Client: The target is a Macro domain-containing protein from Eubacteriales: MIYKYEECDLFCVPSSYYLVQCISADFAMGAGIAVQFNKHFNVRENLKRRYGNVIAEWDGSWTKGFCVQDGRVFNLVTKRNYFHKPTEETMRNALFDLREQAKEQRIKMLAMPKIGAGLDKMPWKVVLSIIIEVFNDEDITILVCDNSHERELREKVRDFAEESAEKTEPCKRSFNR

The starting antibody Fv, with heavy (HC) and light (LC) chains each numbered sequentially, is: VH: EVQLVESGGGLIQPGGSLRLSCAASGLTVSSYPMSWVRQAPGKGLEWVSVIIIFGDTNYADSVKGRFTISRDNSKNTLYLQMNSLRAEDTAVYYCARSDPSLSSWGQGTLVTVSS VL: DIQMTQSPSSLSASVGDRVTITCQASQDISNYLNWYQQKPGKAPKLLIYDATSLQTGVPSRFSGSGSGTDFTFTISSLQPEDIATYYCQQYNELPFTFGQGTRLEIK

Co-folded model of the target and the binder:
């Protein structure tokens, strides 16, 4: 495994990267980043159209946690309902299922935010240790995109003035490789 | 600082309608699940409804089909449209941030349904 | 719907006492339980989330324990400002439901 951490916009990564997020089986997608995934890829609507939700699959599975792909986006189902929280076990199982699906498709490049760390309140060190455990022996690149610095700058600009009428210009920045 | 301010309560006859408002500051209502919770005079708390980030809604069975939760993101305001009001809907109505614990509450607005 | 049953319905204790309130769910709710404090004439305030986690800014004399169906809320040393009604609330499934409340008074 090649692990990379960059301060970057996840939605501006090269198109060779498949993207990863965490969702609930009810497809409520209550995390803020899910808004951006749906804006760029229509993920919530595509999954709802195809499956309705995956609560029955969650309830019927012996091991909790799995991965549902929508095109370029892998969706880790780590909890039953949006108001629940993932566990280390459900995160590990979902990441393992992602690994097996990526291997089957010969996918070599995954990009993700700090999954589980936001509204799900999982310590990032714990999640990262699980990612390393699951992917360590795999021929795959894992890019973690952290845009917290850029988000903070945008909020400060918004607080001052409206002189920058164009607040967002996604994909204008080059990535460091 | 987060502030939630409910308004629109009052006295209404059975079968009437009211719309409650919850104006938010220090919190963006479209960024969190938001709930209404009510408390009949001298009674306990009852969850009424939730709206989630993508706009899906859910309701207590006692209000389903009569109440509608909504929001106006441009006004940063949560609403509860209450139709076909009954005496048992008499309560103080609170709005709250609901992700999923009710971590921030408004002061409440009283709705009285009486002939 | 998941029924939440609190015990006792009312309680009187002295300043400095250890106070214990219990909450029983009609089915397994894992750790999806909150505790709220409501003072007279005010909105409820979240004290404990996820059965055991102390909300930011809440005094350490408040604690929660339990999982599954049986939960306990404890005030280790009762203070005069703790006069309130206390509610448990499950969020394992919709509709979210509250216990009937426990009214706490100071002797």
């Amino acid at each position: 495994m090649i692990y990379k951490y960059e301060e970057c916009d996840l939605f501006c990564v090269p198109s060779s990267y498949y993207l990863v997020q965490c969702i609930s089986a009810d497809f409520a997608m209550g995390a803020g980043i899910a808004v951006q995934f749906n804006k760029h890829f229509n993920v919530r609507e595509n999954l709802k159209r195809r499956y309705g939700n995956v609560i029955a699959e969650w309830d019927g599975s012996w091991t909790k946690g799995f991965c549902v792909q929508d095109g370029r986006v892998f969706n880790l189902v780590t909890k039953r309902n949006y108001f629940h929280k993932p566990t280390e076990e459900t995160m590990r199982n979902a990441l393992f299922d992602l690994r097996e699906q990526a291997k089957e498709q010969r996918i070599k490049m995954l990009a993700m935010p700090k999954i589980g760390a936001g509204l799900d309140k999982m310590p990032w060190k714990v999640v990262l240790s699980i990612i390393i455990e699951v992917f360590n022996d795999e021929d795959i690149t894992i890019l973690v995109c952290d845009n917290s610095h850029e988000r903070e700058l945008r909020e400060k600009v918004r607080d001052f003035a409206e002189e920058s009428a164009e607040k967002t210009e996604p994909c204008k920045r080059s990535f460091n490789r | 600082e987060v502030q939630l301010v409910e308004s629109g309560g009052g006295l209404i006859q059975p079968g009437g309608s009211l719309r409650l408002s919850c104006a938010a500051s220090g919190l963006t209502v479209s960024s969190y699940p938001m709930s209404w919770v009510r408390q009949a005079p001298g009674k306990g708390l009852e969850w009424v409804s939730v709206i989630i980030i993508f706009g899906d809604t859910n309701y207590a069975d006692s209000v389903k089909g009569r109440f509608t939760i909504s929001r106006d993101n441009s006004k940063n305001t949560l609403y509860l449209q209450m139709n076909s009001l009954r005496a048992e809907d008499t309560a103080v109505y609170y709005c709250a941030r609901s992700d999923p614990s009710l971590s921030s509450w408004g002061q409440g607005t009283l709705v009285t349904v009486s002939s | 719907d998941i029924q939440m049953t609190q015990s006792p319905s009312s309680l009187s204790a002295s300043v400095g006492d250890r106070v214990t309130i219990t909450c029983q769910a009609s089915q397994d709710i894992s750790n999806y339980l909150n505790w709220y404090q409501q003072k007279p004439g005010k909105a409820p305030k979240l004290l404990i989330y996820d059965a055991t986690s102390l909300q930011t800014g809440v005094p350490s004399r408040f604690s929660g324990s339990g999982s599954g169906t049986d939960f306990t809320f404890t005030i280790s040393s009762l203070q005069p400002e703790d006069i309130a009604t206390y509610y448990c609330q499950q969020y394992n499934e919709l509709p979210f439901t509250f216990g009937q409340g426990t009214r706490l008074e100071i002797k």

Consultant: All structures and binding changes here are model predictions, not observations.

Client: The first round puts threonine in place of HC Asp99, arginine in place of LC Tyr49, isoleucine in place of LC Tyr91 and serine in place of LC Phe96. Is binding up, down or flat?

Consultant: Sharply down, as predicted, with no reliable pose. LC Tyr91 and Phe96 both pack against target Phe83, whereas the other two residues hardly engage. Losing two aromatic partners may be the cost, so the starting design remains the current lead.

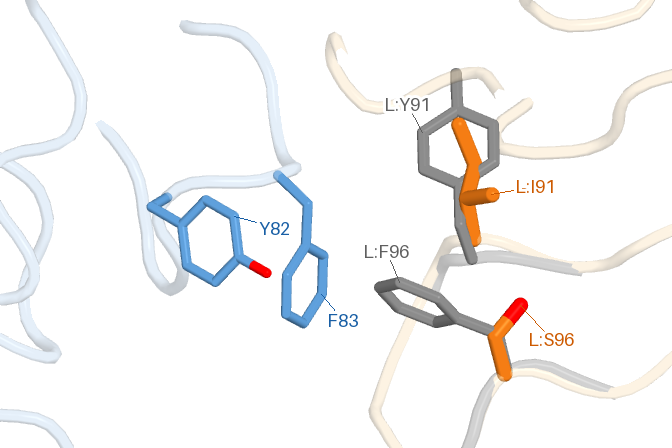
Isoleucine at LC 91 and serine at LC 96, overlaid on the earlier pose near target Tyr82 and Phe83, with old side chains gray, new ones orange and target residues blue. Only one of the repeated predictions is pictured each time, with dashes for its possible hydrogen bonds; the text counts only contacts that most of the models share.

Client: Evaluate glutamate in place of HC Ile53, arginine in place of LC Asn92, methionine in place of LC Leu94 and tyrosine in place of LC Phe96.

Consultant: Predicted affinity decreases greatly, and the pose becomes uncertain. HC Ile53 rests on target Gly30, LC Asn92 makes a backbone hydrogen bond to target His84, and LC Leu94 and Phe96 flank target Phe83. No single replacement can be blamed.

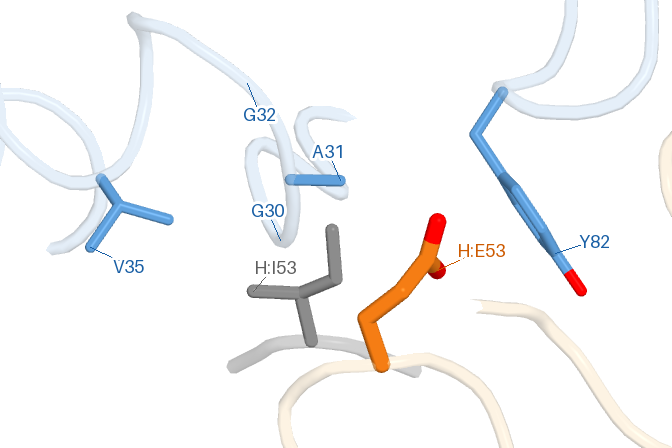
Glutamate at HC 53 near target Gly30, Ala31 and Val35.

Client: How does it bind with serine in place of HC Asp56 and tryptophan in place of LC Phe96?

Consultant: Far more weakly than the lead, the model says, with no dependable pose. Serine cannot keep HC Asp56's salt bridges to target Arg44 and Lys48, and tryptophan may be too bulky beside target Phe83.

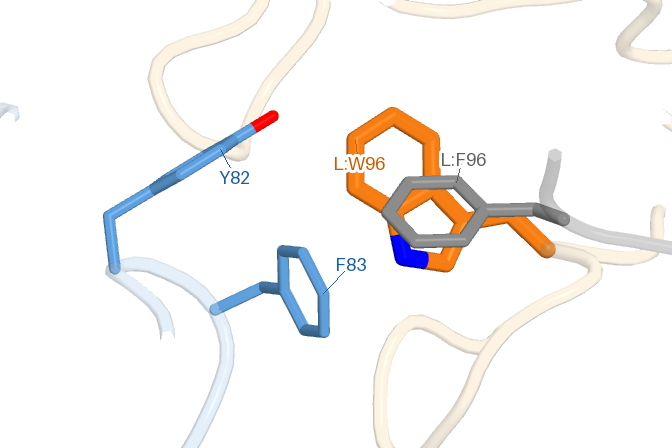
Tryptophan at LC 96 beside target Tyr82 and Phe83.

Client: Up, down or flat for lysine in place of HC Ile53, glutamate in place of HC Phe54, tyrosine in place of HC Asp56 and histidine in place of LC Asn92?

Consultant: Steeply down in the prediction, without a settled pose. HC Phe54 lies against target Met29, Ala34, Val35, Asn38 and Arg44. Putting a charge on that partly hydrophobic patch while removing the neighboring salt bridges is plausibly costly.

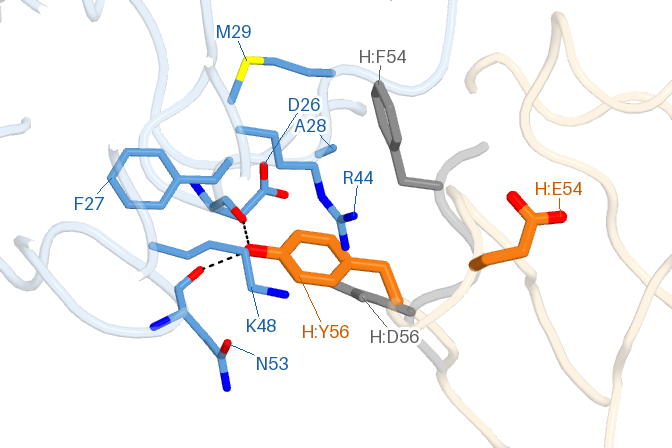
Tyrosine at HC 56 and glutamate at HC 54 near target Met29, Arg44 and Lys48.

Client: What is the effect of valine in place of HC Ile52 and phenylalanine in place of both LC Tyr32 and LC Tyr91?

Consultant: Computed affinity falls a long way, and no clear pose emerges. HC Ile52 contacts target Ala28 and Tyr82, while the LC tyrosines meet target His84 and Phe83. Only a methyl group and two hydroxyls disappear, so those contacts don't readily explain the drop.

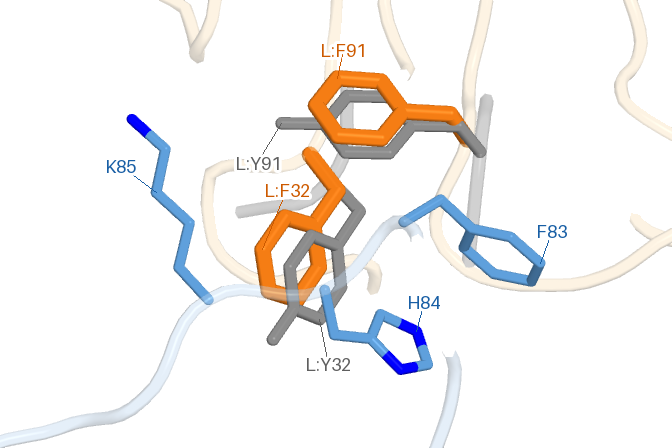
Phenylalanines at LC 32 and 91 near target Phe83, His84 and Lys85.

Client: Describe binding with tryptophan in place of HC Tyr32 and tyrosine in place of HC Asp99.

Consultant: It is predicted to bind more tightly, and becomes the current lead. HC Tyr32 has no consistent contact, and Asp99 only grazes target Leu119. Now both new rings pack on Leu119, and HC Tyr99 also meets target Ala31 and Tyr82 and hydrogen-bonds to target Lys79. LC Tyr91 gains a backbone hydrogen bond to target His84. The pair seems to cover underused hydrophobic surface.

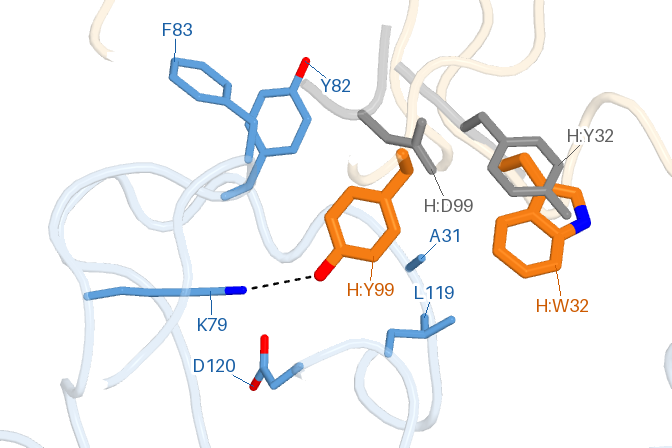
Tyrosine at HC 99 and tryptophan at HC 32 near target Ala31, Lys79, Tyr82 and Leu119.

Client: Which way does binding go with leucine in place of HC Phe54, phenylalanine in place of HC Tyr99 and valine in place of LC Tyr91?

Consultant: Far down, by the model, and the pose is unresolved. Phenylalanine lacks the hydroxyl to bond with target Lys79, while leucine and valine offer less surface to target Met29 and Phe83, respectively. Any of these could contribute.

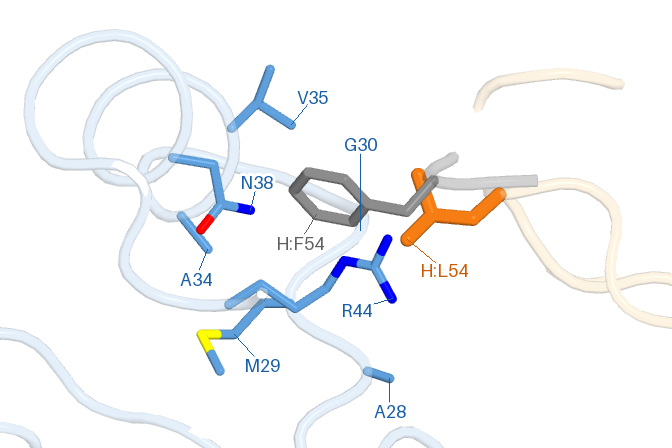
Leucine at HC 54 near target Met29, Val35 and Arg44.

Client: Assess tyrosine in place of HC Ile53 with leucine in place of HC Phe54.

Consultant: Expected affinity decreases heavily, with no trustworthy pose. In the lead, HC Ile53 sits against target Gly30, Ala31 and Val35. A ring may crowd that spot just as leucine alters the packing next door.

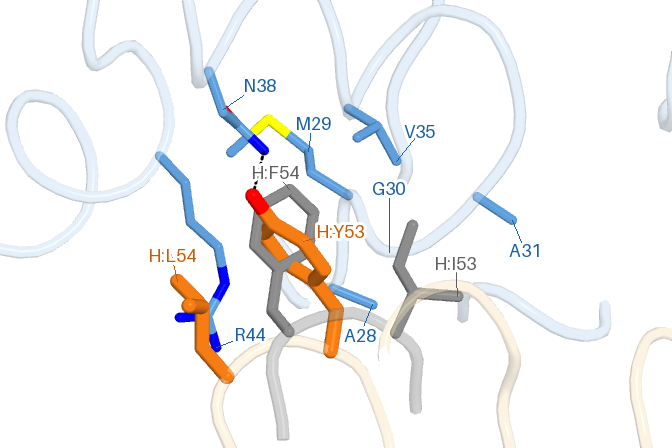
Tyrosine at HC 53 and leucine at HC 54 near target Met29, Gly30 and Val35.

Client: How does the lead compare with a variant carrying threonine in place of HC Ile53, isoleucine in place of LC Tyr49, aspartate in place of LC Leu94 and leucine in place of LC Phe96?

Consultant: The variant's modelled binding is much weaker, its placement uncertain. LC Tyr49 only brushes target Lys85, but LC 94 and 96 pack on target Phe83, where aspartate seems ill suited. Threonine also offers less bulk against target Val35.

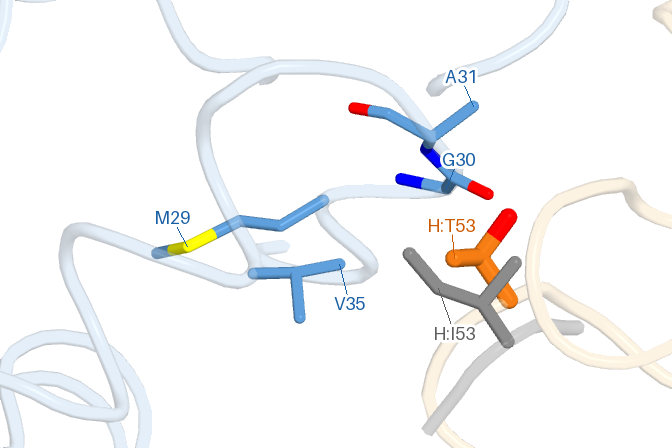
Threonine at HC 53, overlaid on the earlier pose near target Gly30, Ala31 and Val35.

Client: Up, down or flat for aspartate in place of HC Pro100, leucine in place of LC Tyr49, lysine in place of LC Glu93 and methionine in place of LC Leu94?

Consultant: Up, as predicted, making this the current lead. HC Pro100 skims target Phe83 and Lys85, whereas aspartate forms a salt bridge with Lys85. LC Met94 extends the packing from target Phe83 to Tyr82, and LC 49 and 93 stay peripheral. These gains apparently outweigh losing LC Asp50's packing on Lys85 and LC Tyr91's bond to target His84. The same methionine appears in the second round, so context matters.

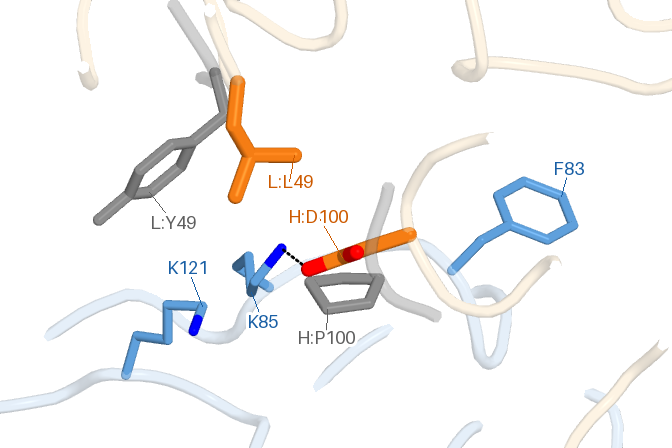
Aspartate at HC 100 and leucine at LC 49 near target Phe83, Lys85 and Lys121.

Client: Evaluate glutamine in place of HC Thr28, threonine in place of HC Pro33, isoleucine in place of HC Phe54 and arginine in place of LC Tyr91.

Consultant: Predicted affinity drops sharply, leaving no convincing pose. HC Thr28 is marginal, but HC Pro33 packs on target Tyr82, HC Phe54 on the patch around target Val35, and LC Tyr91 on target Phe83. Disturbing all three is probably too much.

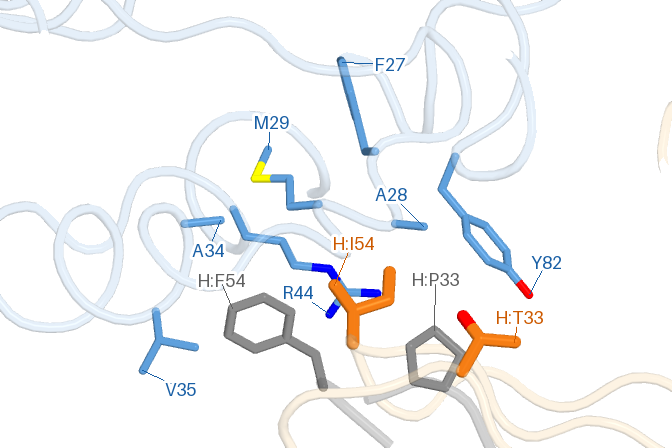
Isoleucine at HC 54 and threonine at HC 33, overlaid on the earlier pose near target Met29, Val35 and Tyr82.

Client: Describe binding with isoleucine in place of HC Phe54 and glutamate in place of LC Asp50.

Consultant: Much weaker than the lead in the model, though a pose survives. Glutamate keeps the salt bridge to target Lys85, but isoleucine retains only target Arg44 from the ring's patch. HC Trp32 also loses its packing on target Leu119, and HC Asp100 its packing on Lys85. New contacts from HC Ile53 to target Ala31 and LC Tyr91 to target His84 apparently don't compensate.

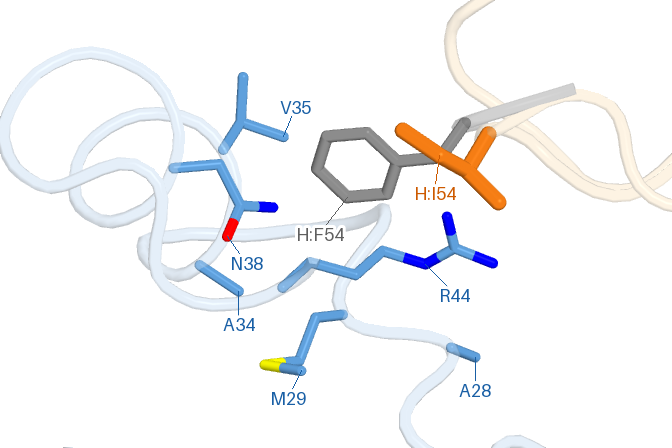
Isoleucine at HC 54 near target Met29, Val35 and Arg44.

Client: Up, down or flat for aspartate in place of HC Ser30, glutamine in place of HC Ile53 and proline in place of HC Phe54?

Consultant: Up, by prediction, so this becomes the current lead. Proline gives up the ring's contacts, and HC Asp56 loses target Lys48. But HC Gln53, instead of resting on target Gly30, hydrogen-bonds to the backbone of target Ala28 and Met29 and packs on target Arg44. HC Trp32 gains a backbone-to-backbone bond with Gly30, which HC Asp30 just touches. Hydrogen bonding seems to substitute for hydrophobic packing, though no replacement is isolated.

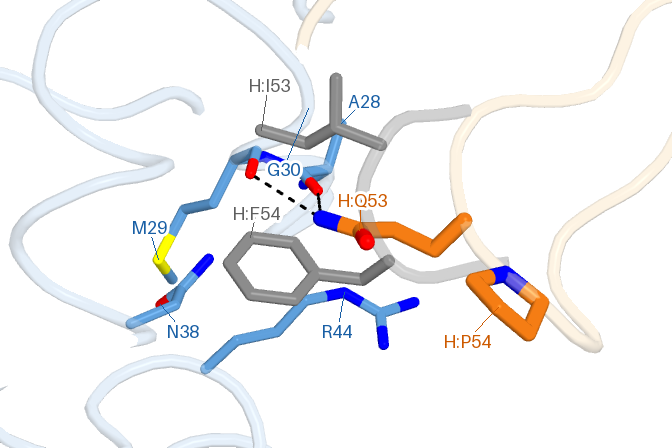
Glutamine at HC 53 and proline at HC 54, with the old binder overlaid on the new pose, near target Ala28, Met29 and Arg44.

Client: What is the effect of isoleucine in place of HC Asp100 and lysine in place of LC Asn92?

Consultant: Computed affinity decreases greatly, with no reliable pose. Isoleucine cannot form the salt bridge to target Lys85, and lysine may disrupt LC Asn92's hydrogen bonds to target His84. The lead stays.

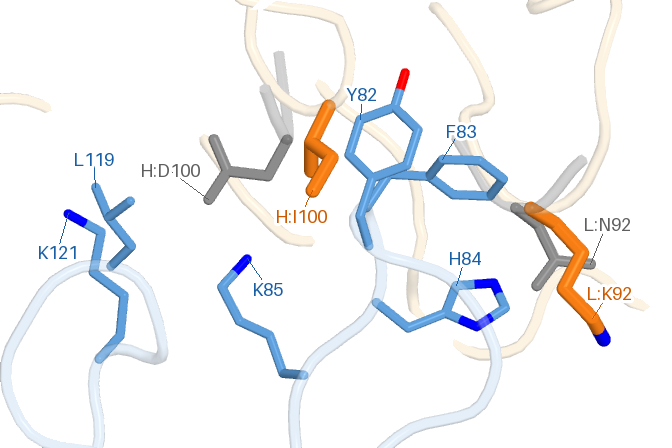
Isoleucine at HC 100 and lysine at LC 92, overlaid on the earlier pose near target His84 and Lys85.

Client: Which design is best overall?

Consultant: The one combining rounds six, ten and thirteen, predicted to bind far better than the start, with a confident interface: VH: EVQLVESGGGLIQPGGSLRLSCAASGLTVDSWPMSWVRQAPGKGLEWVSVIIQPGDTNYADSVKGRFTISRDNSKNTLYLQMNSLRAEDTAVYYCARSYDSLSSWGQGTLVTVSS VL: DIQMTQSPSSLSASVGDRVTITCQASQDISNYLNWYQQKPGKAPKLLILDATSLQTGVPSRFSGSGSGTDFTFTISSLQPEDIATYYCQQYNKMPFTFGQGTRLEIK

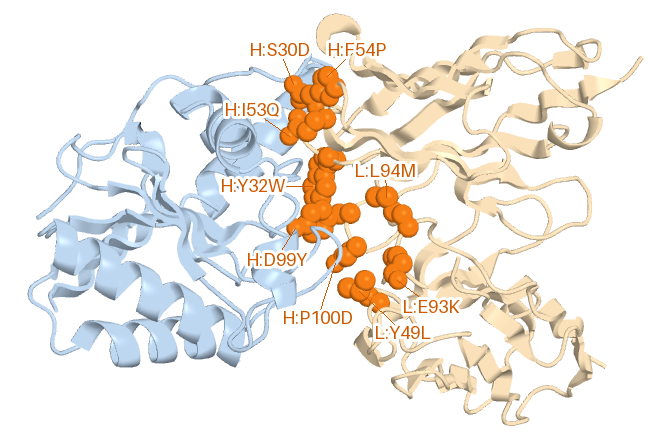
The final complex, target pale blue and binder pale orange, with side chains that differ from the start as orange spheres.

Client: What does this target want from a binder?

Consultant: The predictions favor hydrophobic packing around target Tyr82 and Phe83, from HC Pro33 and Ile52 and LC Tyr91, Met94 and Phe96. They favor aromatics at HC 32 and 99 over target Leu119, with Tyr99 also bonding to target Lys79. Acids at HC 100 and LC 50 suit target Lys85, and one at HC 56 suits target Arg44. LC Tyr32 and Asn92 hold target His84, while HC Gln53, alongside Pro54, bonds to the backbone of target Ala28 and Met29.

They disfavor removing those acids, replacing the LC rings around Phe83, or shrinking HC Phe54 without new contacts to compensate. Since every round combines replacements, these preferences remain inferences.